Mutations in a nanobody designed against DWA2

The target is WD repeat-containing protein DWA2 from Arabidopsis thaliana: MQGGSSGIGYGLKYQARCISDVKADRDHTSFLTGTLSLKEENEVHLLRLSSGGSELLCEGLFSHPNEIWDLASSPFDQRIFSTVFSTGDSYGAAIWQIPEPYGQSNSSTLECVASLDAHVGKINCVLWCPSGNSDKLISMDEQNLVFWSLDSSKKSAEVLSKESAGMRHSLSGGAWNPHDVNSVAATSESSIQFWDLRTMKKNNSIERAHVRNVDYNLKREHILVSADDESGIHLWDLRKTKFPVQELPGHTHWTWAVRCNPEYEELILSVGTDSAVNLWFASASSEHKTSESPVEASRQRVNPLLNSYTDYEDSVYGLAWSSREPWIFASLSYDGRVVIESVKPFLPRR

The starting nanobody, numbered sequentially rather than by an antibody scheme, is: QLQLVESGGGLVQAGGSLRLSCTASGRTYAMGWFRQGPGKEREFVAWISGSGGSTYYADSVKGRFTISRDNAKNTLYLQMNSLKSEDTAVYYCAAEGYSYGLDYWGKGTRVTVSS

Here is the predicted structure of the unmutated complex.
Amino acid sequence: MQGGSSGIGYGLKYQARCISDVKADRDHTSFLTGTLSLKEENEVHLLRLSSGGSELLCEGLFSHPNEIWDLASSPFDQRIFSTVFSTGDSYGAAIWQIPEPYGQSNSSTLECVASLDAHVGKINCVLWCPSGNSDKLISMDEQNLVFWSLDSSKKSAEVLSKESAGMRHSLSGGAWNPHDVNSVAATSESSIQFWDLRTMKKNNSIERAHVRNVDYNLKREHILVSADDESGIHLWDLRKTKFPVQELPGHTHWTWAVRCNPEYEELILSVGTDSAVNLWFASASSEHKTSESPVEASRQRVNPLLNSYTDYEDSVYGLAWSSREPWIFASLSYDGRVVIESVKPFLPRR
Amino acid sequence: QLQLVESGGGLVQAGGSLRLSCTASGRTYAMGWFRQGPGKEREFVAWISGSGGSTYYADSVKGRFTISRDNAKNTLYLQMNSLKSEDTAVYYCAAEGYSYGLDYWGKGTRVTVSS
């Protein structure tokens, strides 16, 4: 068992790209992850951090027929999650249910609750509505955004609306605004697009090439963080999107994912294809000091990088904070290695 | 559009060695080699992660072939040793695209192994 001196490890047998915290698990800090084997049958692992925090235990092992490219746990039901997958000939997305009893099953068969059958191309992500009602979903392929209503008890998903993002765009992902359930950010080759789900119209955009990932700050309702291939990590005040309010260096290769901490508004994690995880302190910068503040008290610019975790042997693609224990995060590298770390030494006061 | 250009193919005696290269016009994620022999379906040969940290091989080439990459040059390599006549094929470079999957393919480079 790895875990090394820096963290607690867990090994998947195959390549992997995705990991999600199980936000709805109120009893344990848990994660779901899935494999991306090109040659072998794929698996979903339900992982639980032990009560002492010393090891990561597999509480469920489930077969999945296809390569899993994205996975997201329902924020309101610990047994419900989505996968985006490849079927060799085509692409798919589905909603799955972990059988009872939750957290004590070893190798049960997942039940498919619904297939999200409104796409003709590669599906890049499924986003769950983060608040209010757990039955709303967004799925995206390269050209289209589809808004769904899920009824888990009736095992059905209904298309509420479907809209094209535009001919010259290739959508890659997005995030649902936790402060406005009618607003979704979608990333593309050329921009970050902001969609109003009531009208299914794009009502704003940030022009920026190759944005790979975005995340909303859960405590600062107007702050969005983006990662792009060209210039790293940017913080945006959505009230004034002409230019970012802060820039962070990101990684020495592509910054693959960026995640705002659910409790500590200043903490941001990023992962990259340079085999690193970086912890940033960003949103508490002194940019909004009054003009009368003594400038001489500022001795030099503060380095926003709090820590860099570099004990990985491959690109780090997966990243999830624990909502239950917000000082805990899980990372996932392509070789299937899950690592749990605590950021307690870096927590801001209050 | 990302472009992949293979080179290094040719005629080689059985038991010999050959090194294939694939140069990408920009940054790439995971990459690999596939091959198609005469009258056969295209088959997986080798795969390497974006960082180069993980490698994977088809059983038929394990121990004989080595995949590697140089990210500073956007170049993928396949070192082929102990070549057999069954290795005769057109070898294709493939790369993951922006989101996922194998979105980009080269035109191929021919390898012929004579006895």
């Amino acid at each position: 068992m790895q875990g090394g001196s820096s963290g607690i490890g867990y090994g998947l047998k195959y390549q992997a790209r995705c990991i999600s915290d199980v936000k709805a698990d109120r009893d344990h800090t848990s994660f779901l992850t899935g494999t991306l084997s090109l040659k072998e049958e794929n698996e979903v692992h339900l992982l639980r951090l032990s009560s002492g925090g010393s090891e990561l235990l597999c509480e469920g092992l489930f077969s999945h027929p296809n390569e899993i490219w994205d996975l997201a746990s329902s924020p309101f039901d610990q047994r419900i999650f989505s996968t985006v997958f490849s079927t060799g000939d085509s692409y798919g997305a589905a909603i799955w249910q972990i059988p009872e009893p939750y957290g004590q099953s070893n190798s049960s068969t997942l039940e498919c609750v619904a297939s999200l059958d409104a796409h003709v191309g590669k599906i890049n992500c499924v986003l769950w509505c983060p608040s209010g009602n757990s039955d709303k979903l967004i799925s995206m392929d390269e050209q289209n955004l589809v808004f769904w209503s899920l009824d888990s008890s009736k095992k059905s998903a209904e298309v509420l609306s479907k809209e094209s993002a535009g001919m010259r765009h290739s959508l890659s992902g997005g995030a649902w605004n936790p402060h406005d359930v009618n607003s979704v950010a979608a990333t593309s080759e050329s921009s970050i697009q902001f969609w109003d789900l009531r009208t299914m119209k794009k009502n704003n955009s940030i022009e920026r090439a190759h944005v790979r990932n975005v995340d909303y700050n859960l405590k600062r309702e107007h702050i969005l963080v983006s990662a792009d291939d060209e210039s790293g990590i940017h913080l945006w005040d959505l009230r004034k999107t002409k230019f970012p309010v802060q820039e962070l260096p990101g990684h020495t290769h592509w910054t693959w994912a960026v995640r705002c901490n659910p409790e500590y508004e200043e903490l941001i994690l990023s992962v990259g294809t340079d085999s690193a995880v970086n912890l940033w302190f960003a949103s508490a910068s002194s940019e909004h000091k009054t003009s009368e503040s003594p400038v001489e008290a500022s001795r030099q610019r503060v380095n926003p990088l709090l820590n860099s975790y570099t004990d990985y042997e491959d690109s780090v693609y997966g990243l999830a904070w624990s909502s239950r224990e917000p000082w805990i995060f899980a990372s996932l590298s392509y070789d299937g290695r899950v690592v749990i770390e605590s950021v307690k030494p870096f927590l801001p006061r209050r | 559009q990302l472009q992949l250009v293979e080179s290094g193919g040719g005629l080689v005696q059985a038991g010999g060695s050959l090194r294939l290269s694939c140069t990408a016009s920009g940054r790439t994620y995971a990459m690999g080699w596939f091959r198609q022999g005469p009258g056969k379906e295209r088959e997986f040969v080798a795969w390497i992660s974006g960082s180069g940290g993980s490698t994977y091989y088809a059983d038929s080439v394990k121990g004989r072939f080595t995949i590697s990459r140089d990210n500073a040059k956007n170049t993928l390599y396949l070192q082929m040793n102990s070549l057999k006549s069954e290795d005769t094929a057109v070898y294709y470079c493939a790369a993951e695209g922006y989101s996922y999957g194998l979105d980009y393919w080269g035109k191929g480079t021919r390898v012929t192994v004579s006895s």

All structures and binding effects here come from computation, not from measurement.

Trial 1. Should p.Tyr98Trp + p.Leu102Met + p.Tyr104Val be made, recognition of the target is expected to stay as poor as in the starting design. Neither sequence settles into a reliable position on DWA2, so there are no contacts to compare. The starting design remains the parent sequence, the best so far and the base for the next trial.

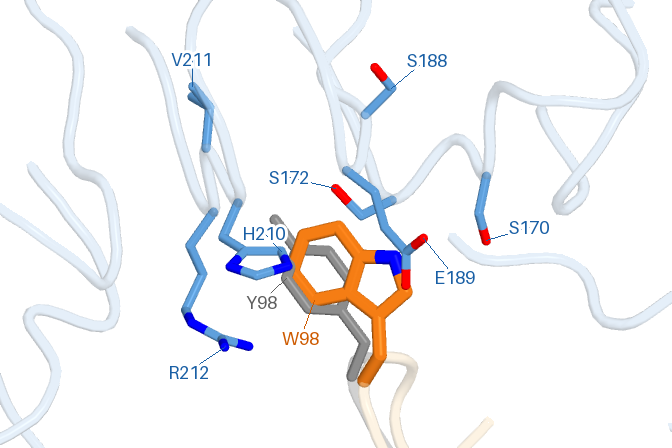
Close-up of p.Tyr98Trp, with the old side chain in gray, the new one in orange and target residues, including Ser172, Glu189 and Arg212, in blue. In every panel, a dashed line is a polar contact in that particular model; the description keeps to bonds found in a majority of the models.

Trial 2 tries p.Tyr98Trp + p.Tyr104Ser; binding to the target holds roughly steady, per model. A larger ring at binder position 98 and a small polar side chain at 104 still leave the nanobody without a dependable placement. The parent sequence is unchanged.

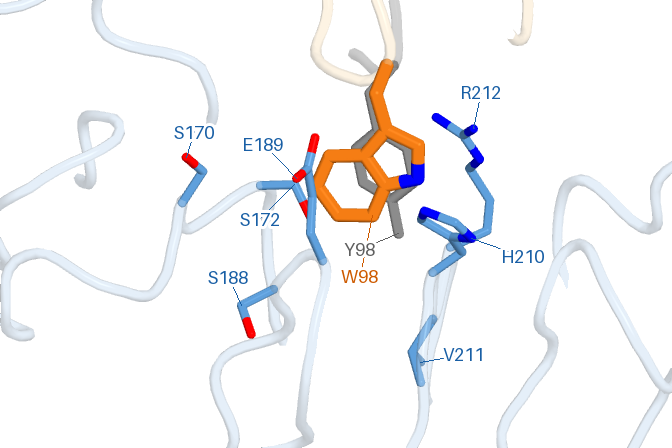
Close-up of p.Tyr98Trp with target residues including Ser188, His210 and Val211.

Trial 3. Predicted binding after p.Trp47Ser + p.Tyr98Trp + p.Tyr104Ser is just as poor as before. Removing a bulky framework tryptophan on top of the previous pair does not resolve how the proteins meet, and the set is dropped.

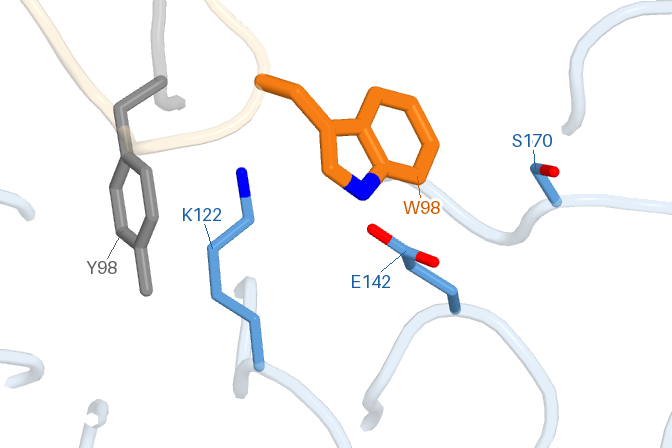
The p.Tyr98Trp site with target Lys122, Glu142 and Ser170, the old binder laid onto the new pose.

Trial 4. With the parent sequence as the baseline, p.Trp47Ser + p.Gly97Arg + p.Tyr104His keeps modelled affinity at the same low level. The third binding loop gains a long, positive side chain, but no trustworthy interface emerges. Nothing is carried forward.

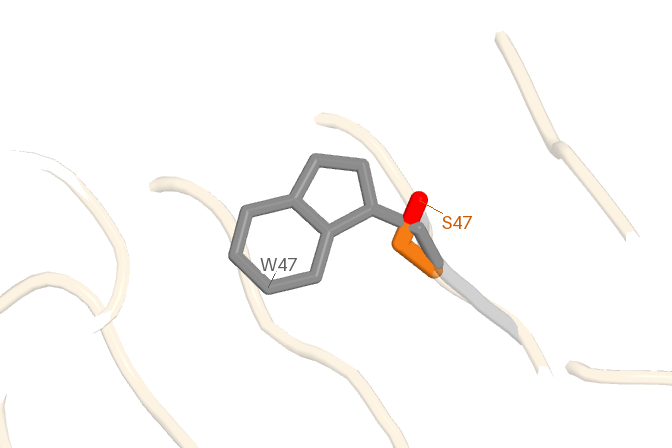
The p.Trp47Ser site, with the old binder laid onto the new pose and no target residue near enough to draw.

Trial 5. The binder bearing p.Ala30Glu + p.Tyr98Trp + p.Tyr104Ser is predicted to stick to the target better than the parent sequence, which it replaces. A defined interface now appears. Binder Glu30 lies against target Tyr317 and hydrogen bonds to it. Binder Trp98 rests its broad ring among target Ser172, Ser188, Glu189, His210, Val211 and Arg212, and its backbone bonds to that arginine. Binder Ser104 makes no lasting contact.

Only p.Ala30Glu separates this design from trial 2, so it makes the difference in this background, plausibly because a carboxylate can accept a hydrogen bond that alanine's methyl cannot. Whether it needs the other two mutations is untested.

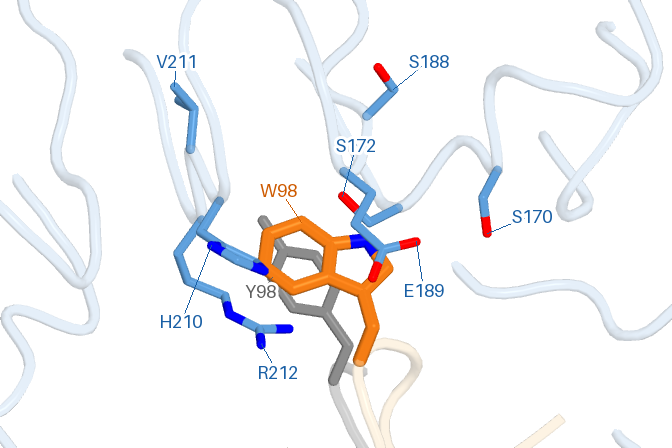
Close-up of p.Tyr98Trp with target residues including Ser172, Glu189, His210 and Arg212.

Trial 6. Once p.Leu102Trp is introduced, the computed interaction with the target weakens sharply. Binder Leu102 hydrogen bonds through its backbone to target Tyr91, whereas the tryptophan variant has no reliable placement at all. Tryptophan offers the same backbone, so its bulk is the likelier problem. Leucine stays.

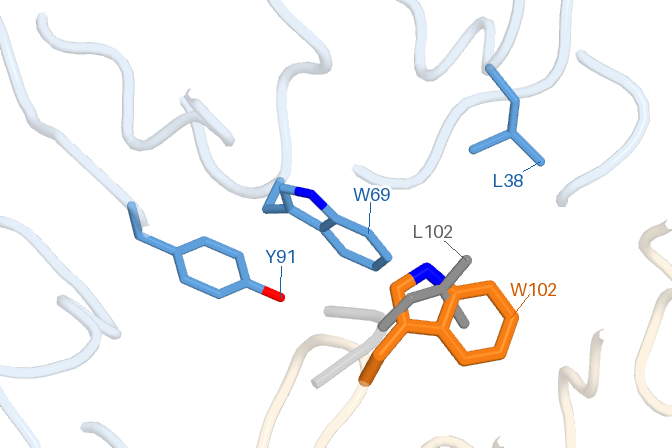
Close-up of p.Leu102Trp with target Leu38, Trp69 and Tyr91.

Trial 7. Should p.Trp47Ser + p.Ser54Thr be made, recognition of the target is predicted to improve slightly. Binder Trp47 leans on target Tyr334, while serine only grazes target Gln15, Leu38 and Tyr334. At binder position 54, threonine keeps the hydrogen bond to target Asp314 and adds one from its own backbone, but loses the bond to the backbone of target Glu313.

Elsewhere, binder Glu30 gains a salt bridge to target Arg17 and contact with target Tyr334, and binder Ser49 bonds to target Asp314. Binder Arg27 parts from target Glu230, and binder Ser51 from target His253 and Thr273. The small net gain cannot be assigned to either mutation, and both enter the parent sequence.

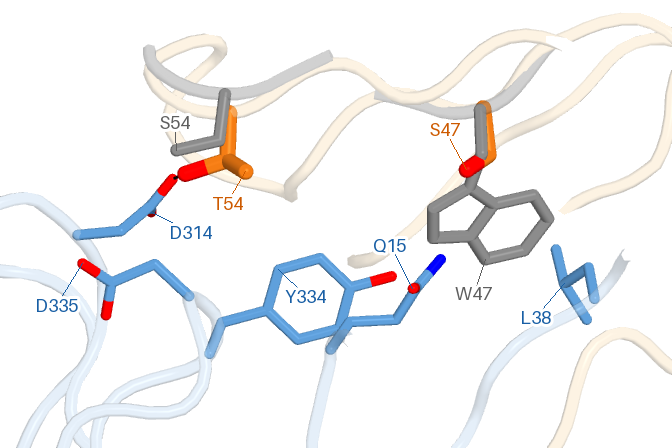
The p.Trp47Ser + p.Ser54Thr sites with target Gln15, Leu38, Asp314, Tyr334 and Asp335, the old binder laid onto the new pose.

Trial 8 tries p.Glu96Asp; binding to the target drops steeply, per model. Binder Glu96 forms a salt bridge with target Arg17 and lies against target Trp69. With aspartate, the complex is no longer well defined. The charge is the same but the side chain is one carbon shorter, which suggests that reach matters here. Glutamate is retained.

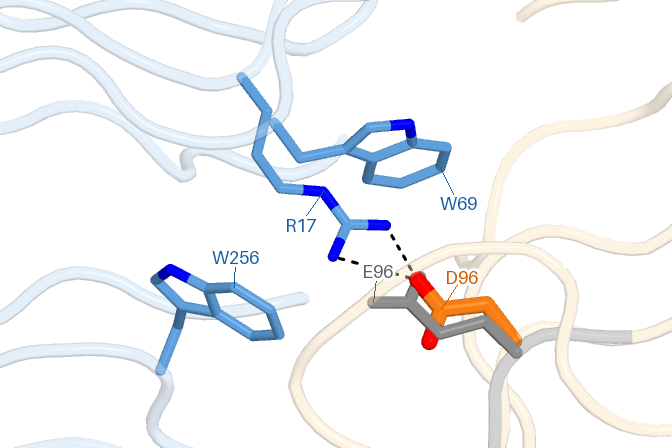
Close-up of p.Glu96Asp with target Arg17, Trp69 and Trp256.

Trial 9. Modelled binding after p.Ser99Thr is about the same. Both side chains hydrogen bond to target Lys122, and threonine also presses against target Asn124 and Ser172. Binder Arg27 picks up target Asp229 and Glu230, and binder Tyr29 meets target Thr273. The contacts do not explain why these additions bring no benefit. The parent sequence keeps serine.

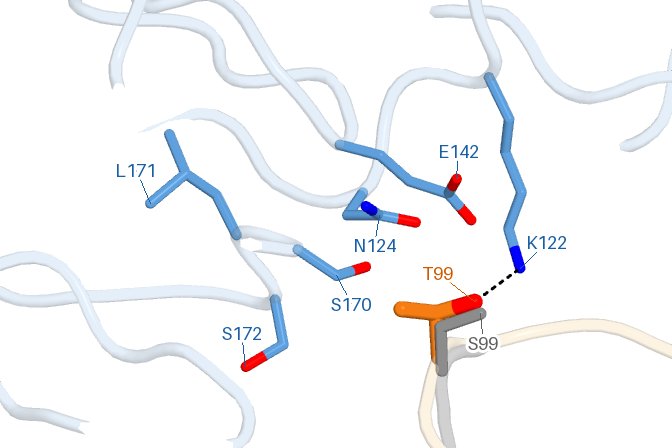
Close-up of p.Ser99Thr with target residues including Lys122, Asn124 and Ser172.

Trial 10. With the parent sequence as the baseline, p.Ser49Asn + p.Gly50Pro + p.Ser99Asn greatly raises predicted affinity. Binder Gly50 has no stable partner, whereas proline sits against target Trp254 and Thr273. Its ring supplies nonpolar surface and may also stiffen the loop. Binder Asn49 keeps serine's hydrogen bond to target Asp314 but not its contact with target Tyr334, and binder position 99 trades a bond to target Lys122 for bonds to target Asn124 and Glu142.

Binder Arg27 regains target Glu230, and binder Ser51 regains target His253. The improvement comes even though binder Glu30 loses its salt bridge and now sits near the like charge of target Asp314. All three mutations are carried forward, and this trial alone cannot divide the credit.

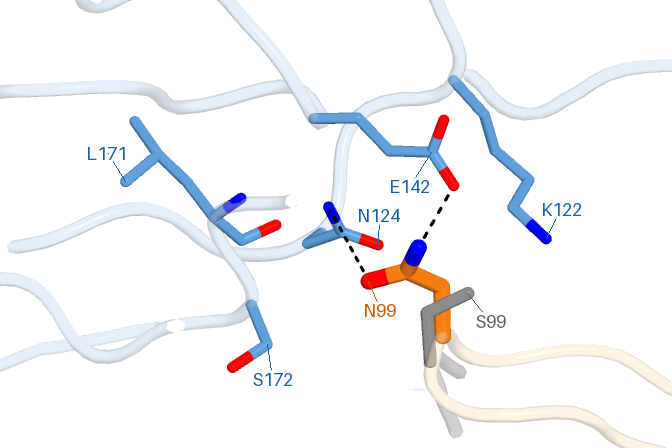
Close-up of p.Ser99Asn with target residues including Lys122, Asn124 and Glu142.

Trial 11. The binder bearing p.Tyr29Phe + p.Glu30Leu + p.Asn99Gln is expected to stick to the target far worse than the parent sequence. Binder Phe29 still lies against target Trp254 and Trp256, but tyrosine's hydrogen bonds to target Arg212 and Asp229 are gone. Binder Leu30 keeps contact with target Tyr334 and removes the charge conflict, yet cannot bond to target Tyr317. Binder Gln99 bonds to target Ser170 instead of Asn124 and Glu142. Lost polar anchors are a likely cause, though no mutation is isolated. The set is discarded.

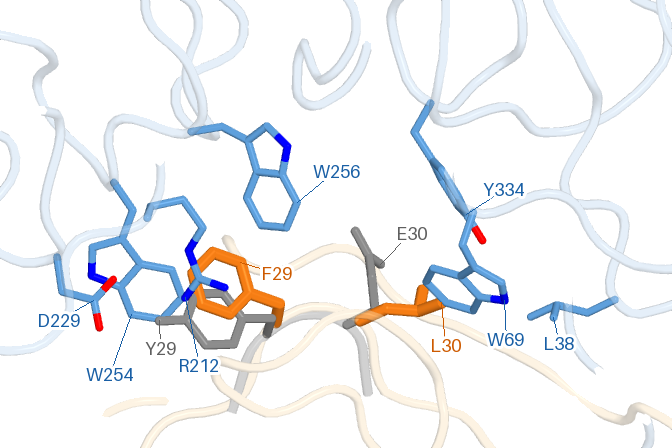
Close-up of p.Tyr29Phe + p.Glu30Leu with target residues including Arg212, Asp229, Trp254 and Tyr334.

Trial 12. Once p.Asn49Ser + p.Asn99Ser is introduced, the modelled interaction persists essentially unaltered. Binder Ser49 gives up the hydrogen bond to target Asp314 and merely brushes it and target Ser315. Binder Ser99 holds target Glu142 but not Asn124. The parent sequence stands, but this variant is also the trial 7 design plus p.Gly50Pro alone, which points to proline as the source of the gain in trial 10.

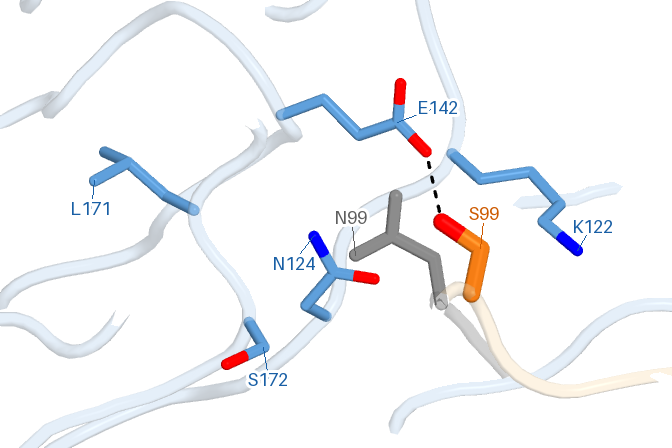
Close-up of p.Asn99Ser with target residues including Asn124, Glu142 and Leu171.

Trial 13. Should p.Ser47Ala + p.Asn49Ser + p.Thr54Ser + p.Asn99Ser be made, computed recognition of the target improves slightly, and this becomes the parent sequence. Binder position 47 has no steady partner before or after, and position 49 again loses its hydrogen bond. Binder Ser54, like threonine, bonds to the backbone of target Glu313 and rests on target Asp314. Binder Ser99 now holds target Asn124 but not Glu142.

Next door, binder Tyr100 gains contact with target Val84 and Lys122 and a bond to the backbone of target Ile123, which may account for the edge. Comparison with trial 12 suggests a role for position 47 or 54 without separating them.

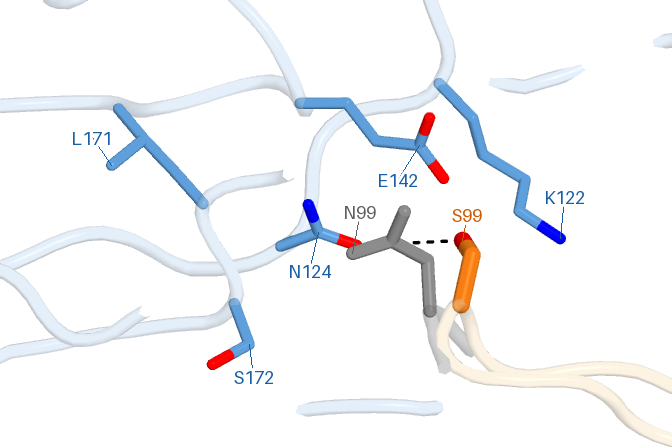
Close-up of p.Asn99Ser with target residues including Lys122, Asn124 and Glu142.

Trial 14 tries p.Ala47Ser + p.Leu102Phe; binding to the target drops, per model. Neither original residue has a regular partner, and of the replacements only phenylalanine skims the target, at Tyr334. Despite new hydrogen bonds to target Glu142 and Tyr91, the binder loses the packing of its Tyr100 against target Lys122 and its bond to target Ile123. As in trial 6, an aromatic group at 102 may disturb the loop, although here it is not tested alone. Neither mutation is kept.

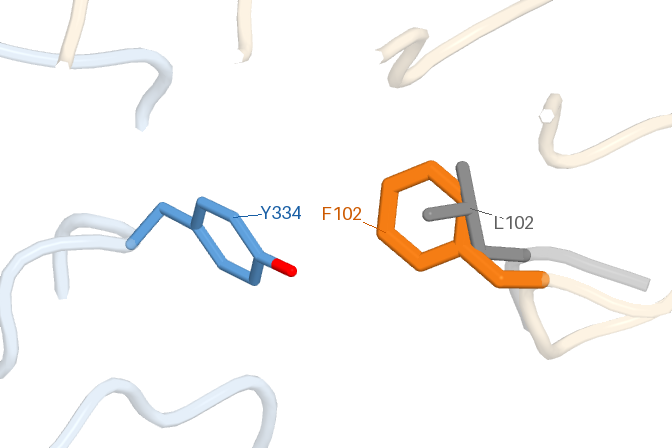
Close-up of p.Leu102Phe with target Tyr334.

Trial 15. Predicted binding after p.Gly32Ala + p.Ala47Ser + p.Ser104Tyr is much weaker. None of these positions consistently touches DWA2 in either form, and the only contact change is an added bond from binder Ser99 to target Glu142, so the contacts do not explain the loss. Extra bulk at 32 or 104 might alter how the loops sit. The parent sequence is unchanged.

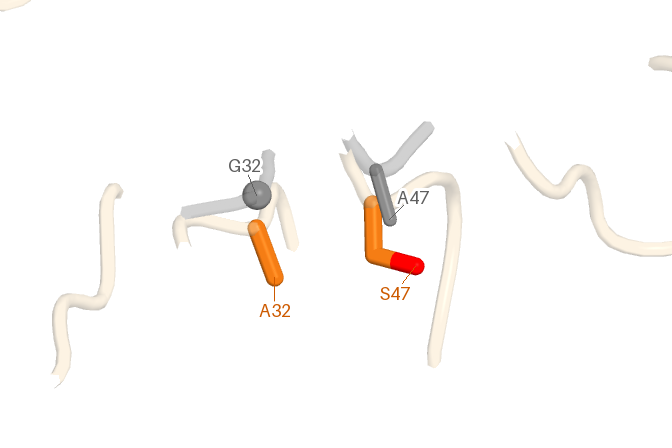
Close-up of p.Gly32Ala + p.Ala47Ser, with no target residue near enough to draw.

The best design overall comes from trial 13 and is predicted to bind far better than the start, with a confidently modelled interface. Its net change is p.Ala30Glu + p.Trp47Ala + p.Gly50Pro + p.Tyr98Trp + p.Tyr104Ser, giving: QLQLVESGGGLVQAGGSLRLSCTASGRTYEMGWFRQGPGKEREFVAAISPSGGSTYYADSVKGRFTISRDNAKNTLYLQMNSLKSEDTAVYYCAAEGWSYGLDSWGKGTRVTVSS

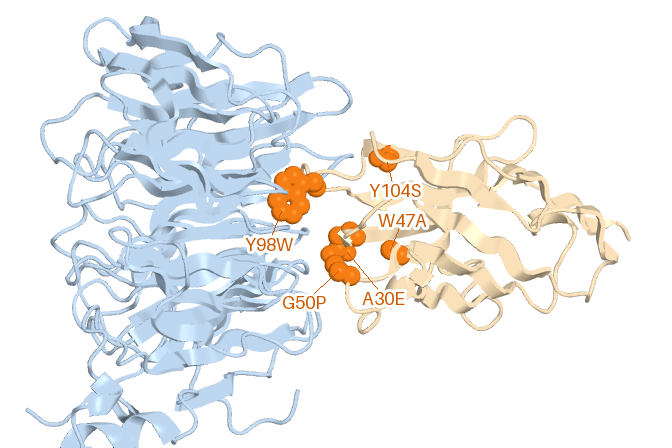
The whole final complex, with the target in pale blue, the binder in pale orange and side chains that differ from the start as orange spheres.

The predictions favor a binder that pairs ring packing with well-placed polar groups. The clearest evidence supports glutamate at binder position 30 for target Tyr317, proline at 50 against target Trp254 and Thr273, and the full length of glutamate at 96 for target Arg17. The modelled interface also rests on binder Tyr29, which bonds to target Arg212 and Asp229, binder Trp98 in the patch around target Glu189 and His210, and binder Tyr100 against target Trp69, Val84 and Lys122. Salt bridges join binder Arg27 to target Asp229 and Glu230, and binder Asp103 to target Lys122, though neither position is varied.

Binder positions 47, 49, 54 and 99 tolerate some exchange among smaller side chains. The predictions disfavor shortening residue 96 or placing an aromatic ring at 102. Less certainly, since the mutations come in groups, they also disfavor stripping the polar groups from 29 and 30 or enlarging 32 and 104.